User: How can a nanobody grip a patch where oily side chains lie among charged ones and the polar backbone of β-strands? That is the problem posed by this site on the iron-sulfur cluster insertion protein ErpA.

Target: MASIINITDAAAKQIKTILESEYDKKALRISIEGGGCSGFSYKFELESNKCEDDVVFEKNGSQIFIDKISLSYIANSEIDFVDTLLSKSFQIRNPNAISSCGCGTSFSM

Starting nanobody: QVQLVESGGGLVQPGGSLRLSCAASGFGFEYWNMNWVRQPPGKGLEWVSDINAEGTIATYADSVEGRFTIIRDNDKKMVYLQMTSLKTEDTAVYYCARGSVAGWPWRNPSYLSYEGQGTQVTVSS

A model of the two together, with the target as the first chain:
């Protein structure tokens, strides 16, 4: 069974907007780093080129690159973009997480 | 082409004040968290402060909280660091850096994007 990443329309729109404001960037990279307040952290970068181990997800012309190792941590997650009273941010709704910090940028399994 | 140009550094006495500036260009400045990071003489990079894309949430390293204020102006594409009650320990080259488009701070300087040469702050009697 292939892993599924769900990208909302809001997230896809925001990714496209950011990429259009940058030279030579084609995708948002999402990766998992060890550390952070809950043991693992999401890292977001802009990328020009796919790497060999990347899996590509696409919504409405916007691309996300996730390497195979990182994908195992966030399989079946939803990537959203949320506008709150205080800030605008990407949100990852990760069913594999046992807990997350209140801001949503880190999690445990 | 992404550019970050730091300025406003100088020589100041302990207890003094300075305001650093960072001029940004070549990217969608309003979508990025921004940071100040410093490198004391002979030491590694030390995270100082960040501010979210909207300018509504700012955080600080314990060593500078209460003395430094980070501010951004999205119309002018500028980030500032207002420094007061300066100490000799604040002597460093100060860099501004792009953070994350995720809206959340990263305190590890190795994860930030640096484009400028920094601005020297020297606090000495």
């Amino acid at each position: 069974m292939a892993s599924i990443i769900n990208i909302t329309d809001a997230a896809a729109k925001q990714i496209k907007t950011i990429l259009e404001s940058e030279y030579d960037k084609k995708a948002l990279r999402i990766s998992i780093e060890g550390g952070g307040c809950s043991g693992f952290s999401y890292k977001f970068e802009l990328e020009s080129n796919k790497c060999e181990d990347d899996v590509v997800f696409e919504k409405n012309g916007s691309q996300i690159f996730i390497d195979k190792i990182s994908l195992s941590y966030i399989a079946n997650s939803e990537i959203d973009f949320v506008d709150t009273l205080l800030s605008k941010s990407f949100q990852i709704r990760n069913p594999n997480a046992i807990s997350s910090c209140g801001c949503g940028t880190s999690f445990s399994m | 082409q992404v550019q970050l140009v730091e300025s406003g550094g100088g020589l100041v006495q302990p207890g003094g004040s300075l305001r650093l500036s960072c001029a940004a260009s070549g990217f969608g400045f309003e979508y990025w968290n921004m940071n100040w990071v410093r490198q004391p003489p002979g030491k590694g990079l030390e995270w100082v402060s960040d501010i979210n894309a909207e300018g509504t949430i700012a955080t600080y390293a314990d060593s500078v909280e209460g003395r430094f204020t980070i501010i951004r102006d999205n119309d002018k594409k500028m980030v500032y660091l207002q420094m007061t009650s300066l100490k000799t320990e604040d002597t460093a080259v100060y860099y501004c850096a792009r953070g994350s488009v995720a809206g959340w701070p990263w305190r590890n300087p190795s994860y930030l994007s640096y484009e400028g040469q920094g601005t020297q702050v020297t606090v000495s009697s």

Expert: It must cover nonpolar surface while leaving polar groups with partners. Every structure here is predicted, and every effect comes from a computed assessment of the interface, with nothing measured. Numbering runs sequentially along each chain, not by an antibody scheme. Substitutions are always in the binder, and each mutant is compared with the incumbent, the best design so far.

User: State whether W32Y with W104G is favourable or unfavourable for binding.

Expert: Favourable, as predicted, so this mutant becomes the incumbent. Y32 keeps the hydrogen bond to target E22 and rests against that residue instead of target L46, while G104 gives up most of the contact with target T105. Binder V101 gains a main-chain hydrogen bond with target F44, though binder R98 loses its salt bridge to target E22. Shedding bulk may let the binder settle against the strand, but neither substitution can be credited alone.

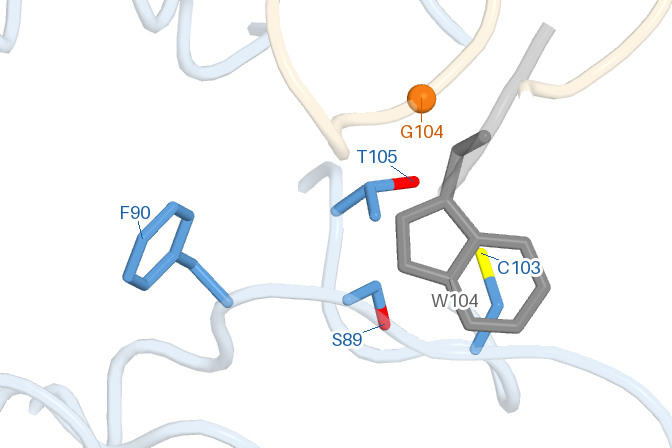
W104G, with the old side chain gray, the new residue orange, and target S89, F90, C103 and T105 blue. In every panel, a dashed line is a polar contact in that particular model; only those that persist from model to model count as bonds in the text.

User: Are F27P and P105S likely to reinforce the interaction?

Expert: No, they are predicted to undermine it. F27 lies against target E22, whereas P27 only grazes that area, and binder Y32 stops packing there too. S105 makes closer contact with target T105, which apparently does not compensate.

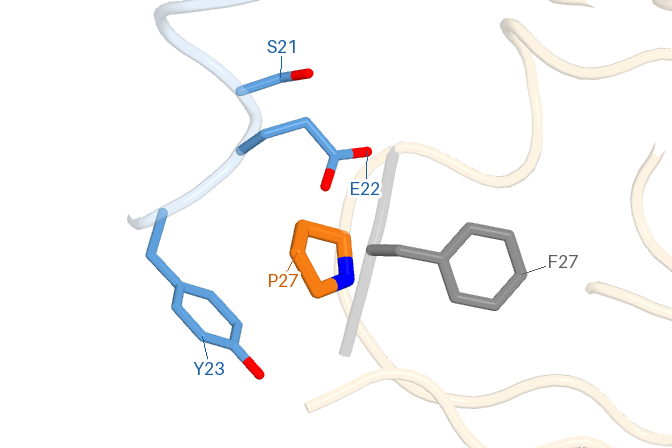
F27P beside target S21, E22 and Y23.

User: Do G28T and E54D make the binder stick better?

Expert: No, predicted binding is far worse. In the incumbent, G28 skims target S21 and E22, and E54 lies along target S87 and K88, hydrogen bonding to the K88 backbone. Threonine adds a branch and aspartate shortens the reach, but the mutant cannot be placed reliably, so the cause is uncertain.

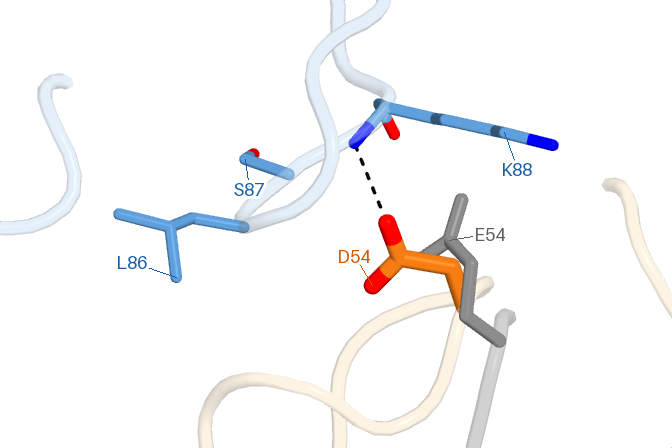
E54D with target L86, S87 and K88.

User: After G28Y and N52V, how well does it bind?

Expert: Far less well, by prediction. G28 has only slight contact with the target, as does N52 near target L86 and S87, and no dependable binding mode emerges for their replacements. The original residues might support the shapes of their loops, but their contacts do not explain so large a drop.

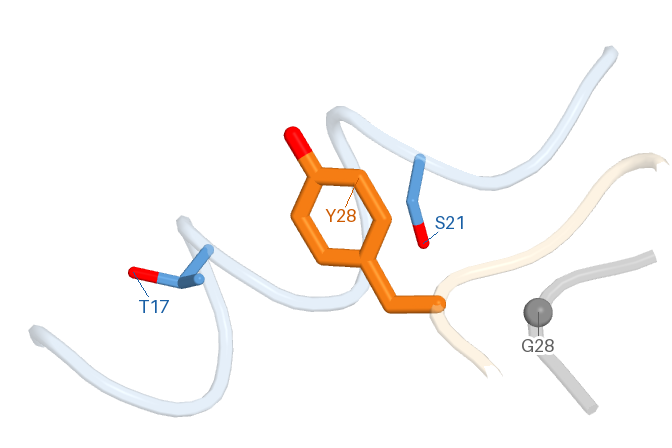
G28Y near target T17 and S21.

User: Is Y31S with S100F favourable or unfavourable?

Expert: Strongly unfavourable in the prediction. Y31 covers I18 and S21 on the target helix, and S100 hydrogen bonds to the backbone of target F44. The mutant's placement is uncertain, but one substitution removes a packing ring and the other swaps a hydroxyl for a bulky group, so either could be responsible.

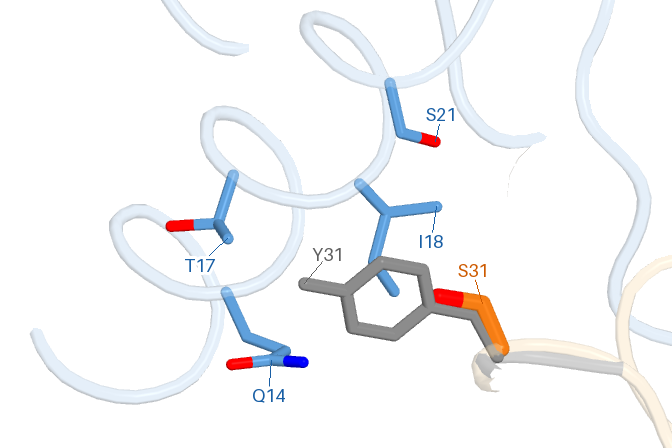
Y31S laid onto the incumbent's pose, with target Q14, T17, I18 and S21.

User: Is the interaction likely to be strengthened by E54L and R98Y?

Expert: No, it is expected to be greatly weakened, and no trustworthy complex emerges. Leucine cannot make E54's hydrogen bond to the target K88 backbone, and tyrosine removes a positive charge on the fringe of target E22. R98 might also support the binder's own long loop, but this pair cannot separate those possibilities.

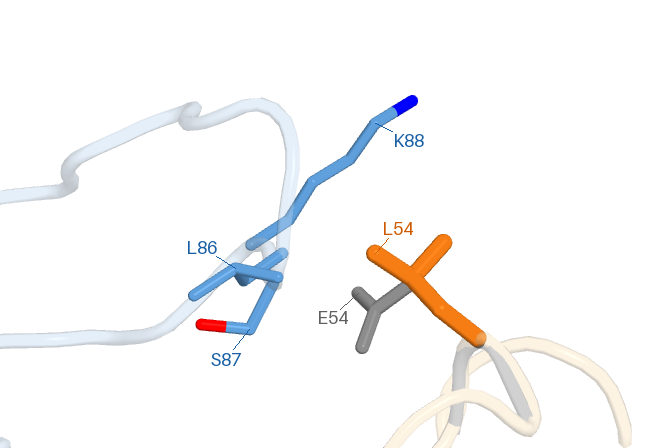
E54L overlaid on the incumbent's pose, beside target L86, S87 and K88.

User: Does E54Y with W106E improve the grip?

Expert: No, modelled binding gets worse. Y54 still touches target K88 but loses the hydrogen bond and the contact with target S87. W106 spreads over target E33, Y42 and K43 and bonds to the Y42 backbone, whereas E106 brings a negative charge close to E33. Repulsion between the carboxylates plausibly adds to the lost packing.

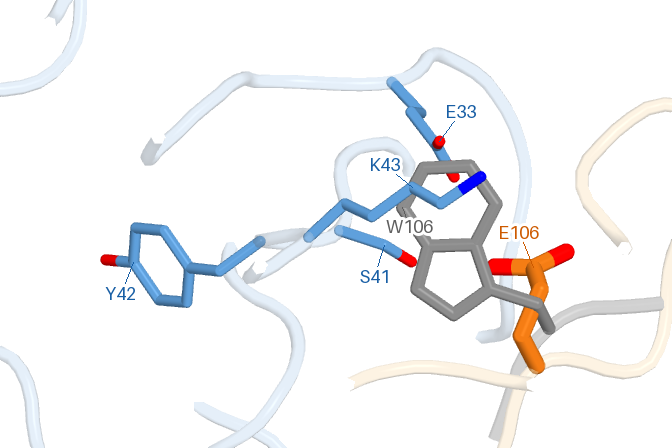
W106E with target E33, S41, Y42 and K43.

User: How well does the binder do after A102F?

Expert: It is predicted to bind better, and A102F is carried forward. Alanine already touches target F90 and shares a main-chain hydrogen bond with it. Phenylalanine keeps both and also reaches target I18, F81, K88 and S89. Filling this largely nonpolar recess between helix and strands probably explains the gain. Elsewhere, binder Y32 lets go of target E22, while the backbone of binder G28 bonds to it.

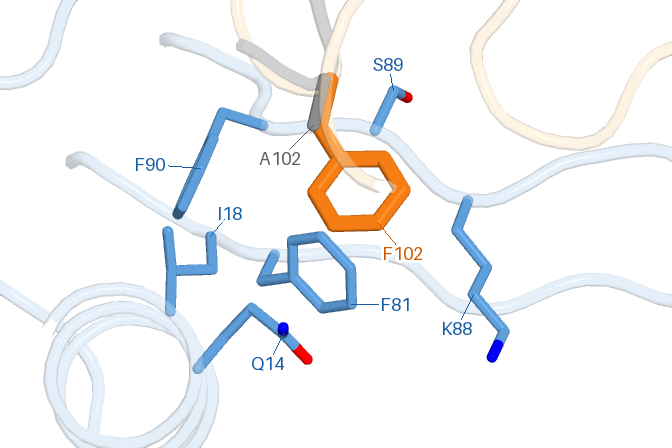
A102F among target Q14, I18, F81, K88, S89 and F90.

User: State whether Y31M with S100D is favourable or unfavourable.

Expert: Unfavourable for predicted binding. M31 stays on target I18 and adds target E22, while D100 keeps the bond to the target F44 backbone and presses against target K43 and F44. Binder F102, however, loses touch with target S89. Partly burying a carboxylate may cost more than the added contacts return, though its effect is not isolated.

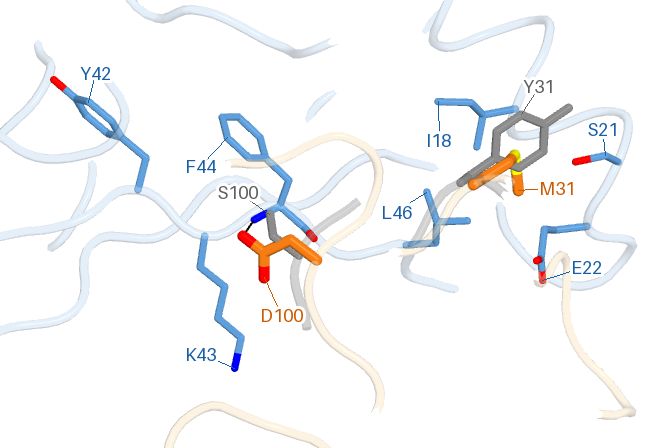
Y31M and S100D with target I18, S21, E22, K43 and F44.

User: Would G28P and Y111R reinforce the interaction?

Expert: No, the prediction leaves it about as is, and the incumbent stays. P28 trades a backbone hydrogen bond to target E22 for packing against target E22 and L46. R111 retains tyrosine's contact with target E33 and its backbone bond to target K43, adding a salt bridge to E33. That bridge may be worth little in water, or the two substitutions may offset each other.

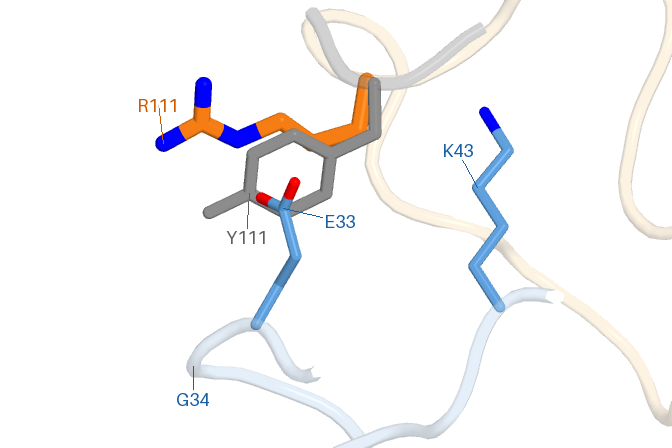
Y111R beside target E33, G34 and K43.

User: Does V101W make the binder hold on better?

Expert: No, computed binding is much worse. V101 pairs its main chain with target F44 and fits against target F44, E45 and L46. The mutant has no reliable docked arrangement, but a reasonable inference is that tryptophan is too large to fit while that pairing holds.

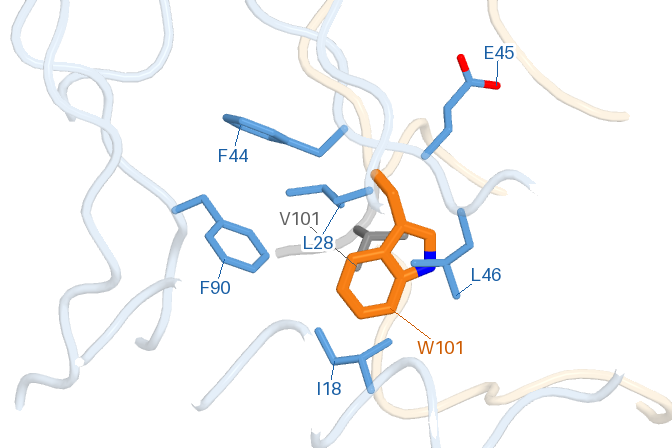
V101W laid onto the incumbent's pose, among target I18, F44, E45, L46 and F90.

User: After E54W and I57M, how good is binding?

Expert: Poorer than before, the prediction says. W54 keeps contact with target K88 but loses target S87 and the hydrogen bond, and M57 does not maintain isoleucine's hold on target L86. Contacts also shift around target S21 and E22. A looser fit on the target's L86 and S87 loop is a plausible cause.

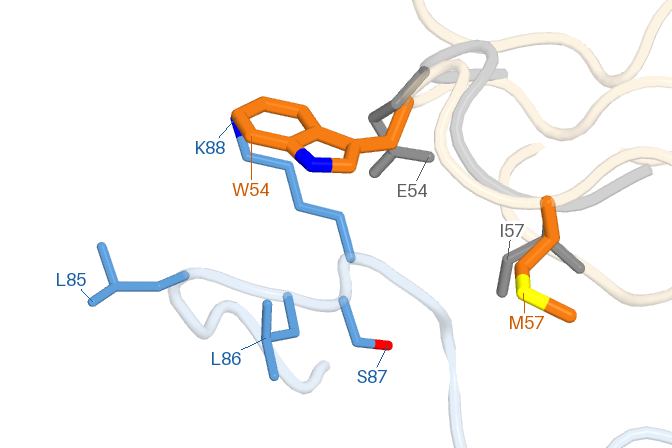
E54W and I57M along target L85, L86, S87 and K88.

User: Is F102L favourable or unfavourable?

Expert: Unfavourable, as modelled. Leucine preserves the main-chain bond with target F90 and touches target Q14, I18, F81 and F90, but no longer reaches target K88 or S89. With alanine also ranking below phenylalanine, this recess seems to prefer a broad aromatic ring to smaller aliphatic groups.

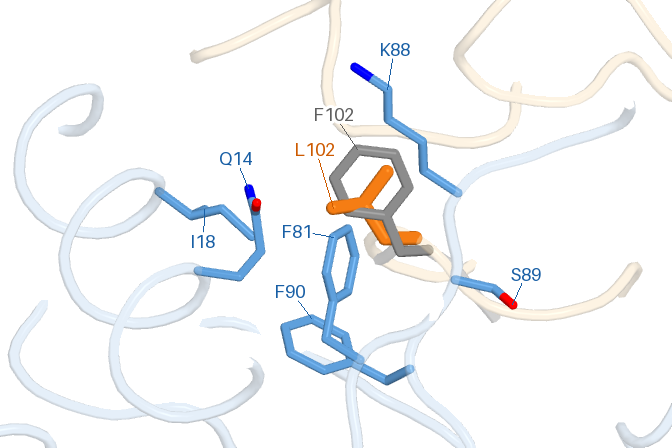
F102L among target Q14, I18, F81, K88, S89 and F90.

User: Is the interaction likely to be reinforced by W106L and Y111V?

Expert: Yes, it is predicted to be greatly reinforced, and both substitutions join the incumbent. W106 lies against target S41 and K43, while L106 touches only K43. V111 keeps tyrosine's contact with target E33 and its backbone bond to target K43. No new contact accounts for the gain. Smaller nonpolar side chains may sit more easily on these strands, but the share due to each is unknown.

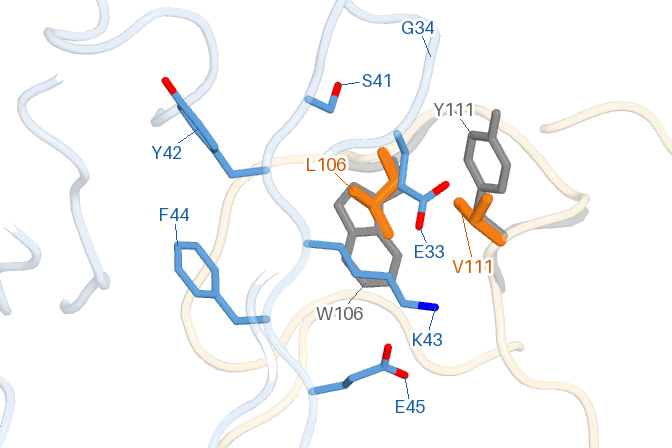
W106L and Y111V with target E33, S41, Y42 and K43.

User: Do N52L and P105Q make it stick better?

Expert: No, expected binding falls sharply. Position 52 only brushes target S87 before and after, and Q105 remains as marginal as proline near target S41, with a faint touch on target T105. The contacts leave this unexplained, though asparagine or proline may help hold a binder loop in shape.

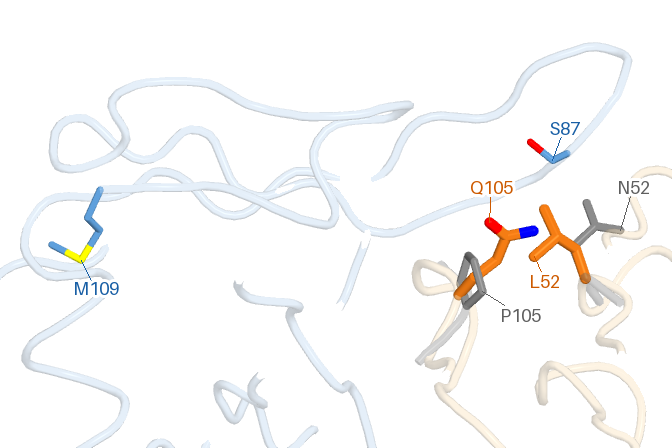
P105Q and N52L with target S87 and M109.

User: With G103K, how well does it bind?

Expert: Less well, according to the prediction. Glycine hardly meets target F44, whereas lysine lies against target F44 and T105 and hydrogen bonds to the backbones of target F90 and G104. Binder Y32 and S100 also gain contacts, but binder L106 comes off target K43. The cost of burying a charge or reshaping the loop may outweigh the additions.

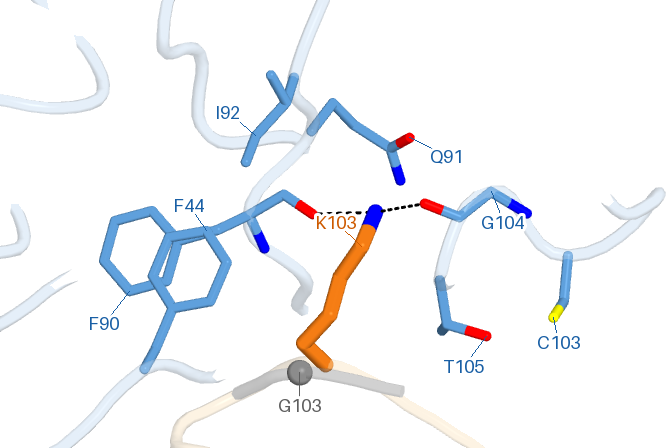
G103K among target F44, F90, G104 and T105.

User: State whether G28K with N52Q is favourable or unfavourable.

Expert: Predicted to be unfavourable. K28 loses glycine's backbone bond to target E22, and Q52, like asparagine, scarcely reaches target S87. Binder E54 also loses its bond to target K88, and binder V101 and F102 part from target E45 and S89, respectively. Such scattered losses suggest a small shift of the whole binder.

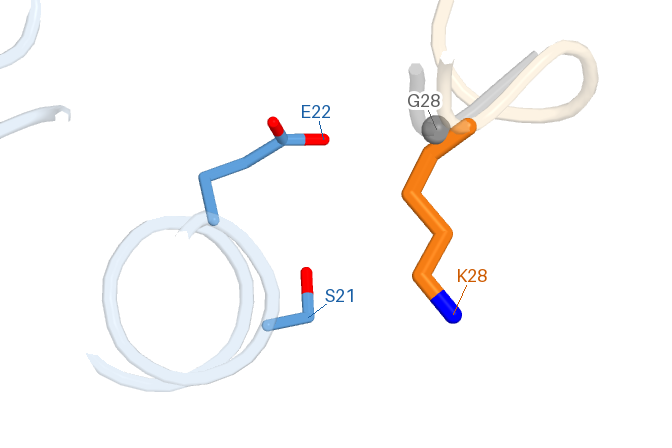
G28K beside target S21 and E22.

User: Is S100T likely to strengthen the interaction?

Expert: No, modelled binding is essentially unchanged, so serine stays. Threonine makes the same hydrogen bond to the target F44 backbone, although binder V101 loses contact with target E45. A small, neutral hydroxyl side chain seems to suit this position, with room for an extra methyl group.

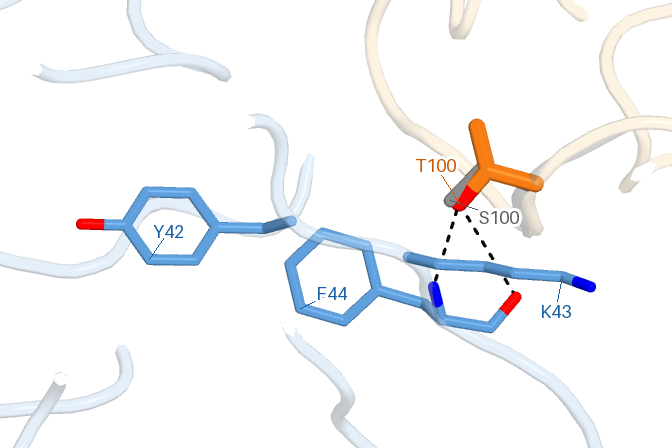
S100T with target Y42, K43 and F44.

User: Does E54L alone make the binder stick better?

Expert: No, predicted binding stays roughly where it was, and glutamate is retained. Leucine loses the bond to the target K88 backbone but still lies along target S87 and K88, while binder F102 picks up target Q14. That bond therefore looks dispensable when the packing survives, which points to R98Y as the likelier problem in the earlier pair, although the incumbent has since changed.

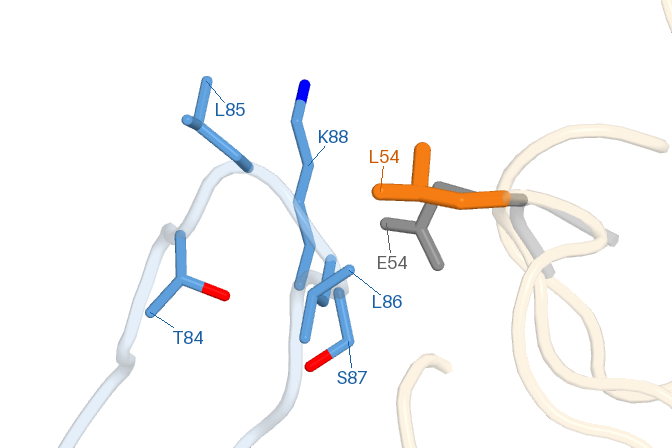
E54L beside target T84, L85, L86, S87 and K88.

User: Which design ranks highest overall?

Expert: The one carrying W32Y, A102F, W104G, W106L and Y111V. It is predicted to bind far better than the start, with a confidently modelled interface.

Its sequence: QVQLVESGGGLVQPGGSLRLSCAASGFGFEYYNMNWVRQPPGKGLEWVSDINAEGTIATYADSVEGRFTIIRDNDKKMVYLQMTSLKTEDTAVYYCARGSVFGGPLRNPSVLSYEGQGTQVTVSS

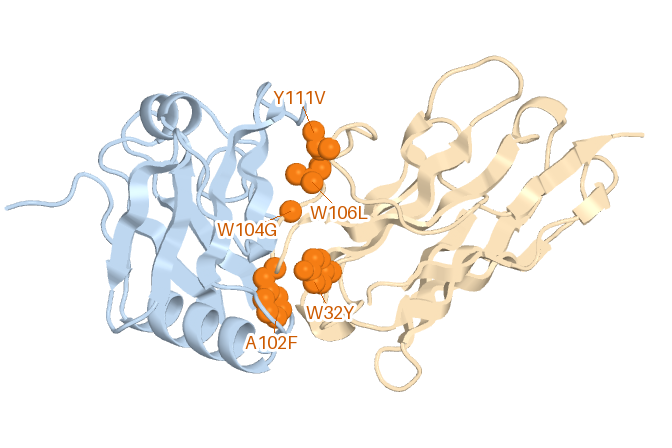
The whole complex, with the target pale blue, the binder pale orange and side chains that differ from the start as orange spheres.

User: What does this target want from a binder?

Expert: The predictions favour a long loop that hydrogen bonds to the backbone at target F44 and F90 and fills the nonpolar recess beside them. In the binder, that means serine or threonine at 100, compact valine at 101, phenylalanine at 102 and glycine at 103. They also favour glycine at 104 together with tyrosine at 32, and modest aliphatic side chains at 106 and 111, facing target K43 and E33.

Around that core, binder G28 bonds to target E22, binder Y31 covers target I18, and binder T56 holds target L86. Position 54 appears to need packing along target S87 and K88, which glutamate and leucine both supply.

The predictions argue against tryptophan at 101, a smaller side chain at 102 and lysine at 103. Less certainly, because the evidence comes from paired substitutions, they discourage acids at 100 or 106 and replacing binder F27, Y31, N52, I57, R98 or P105.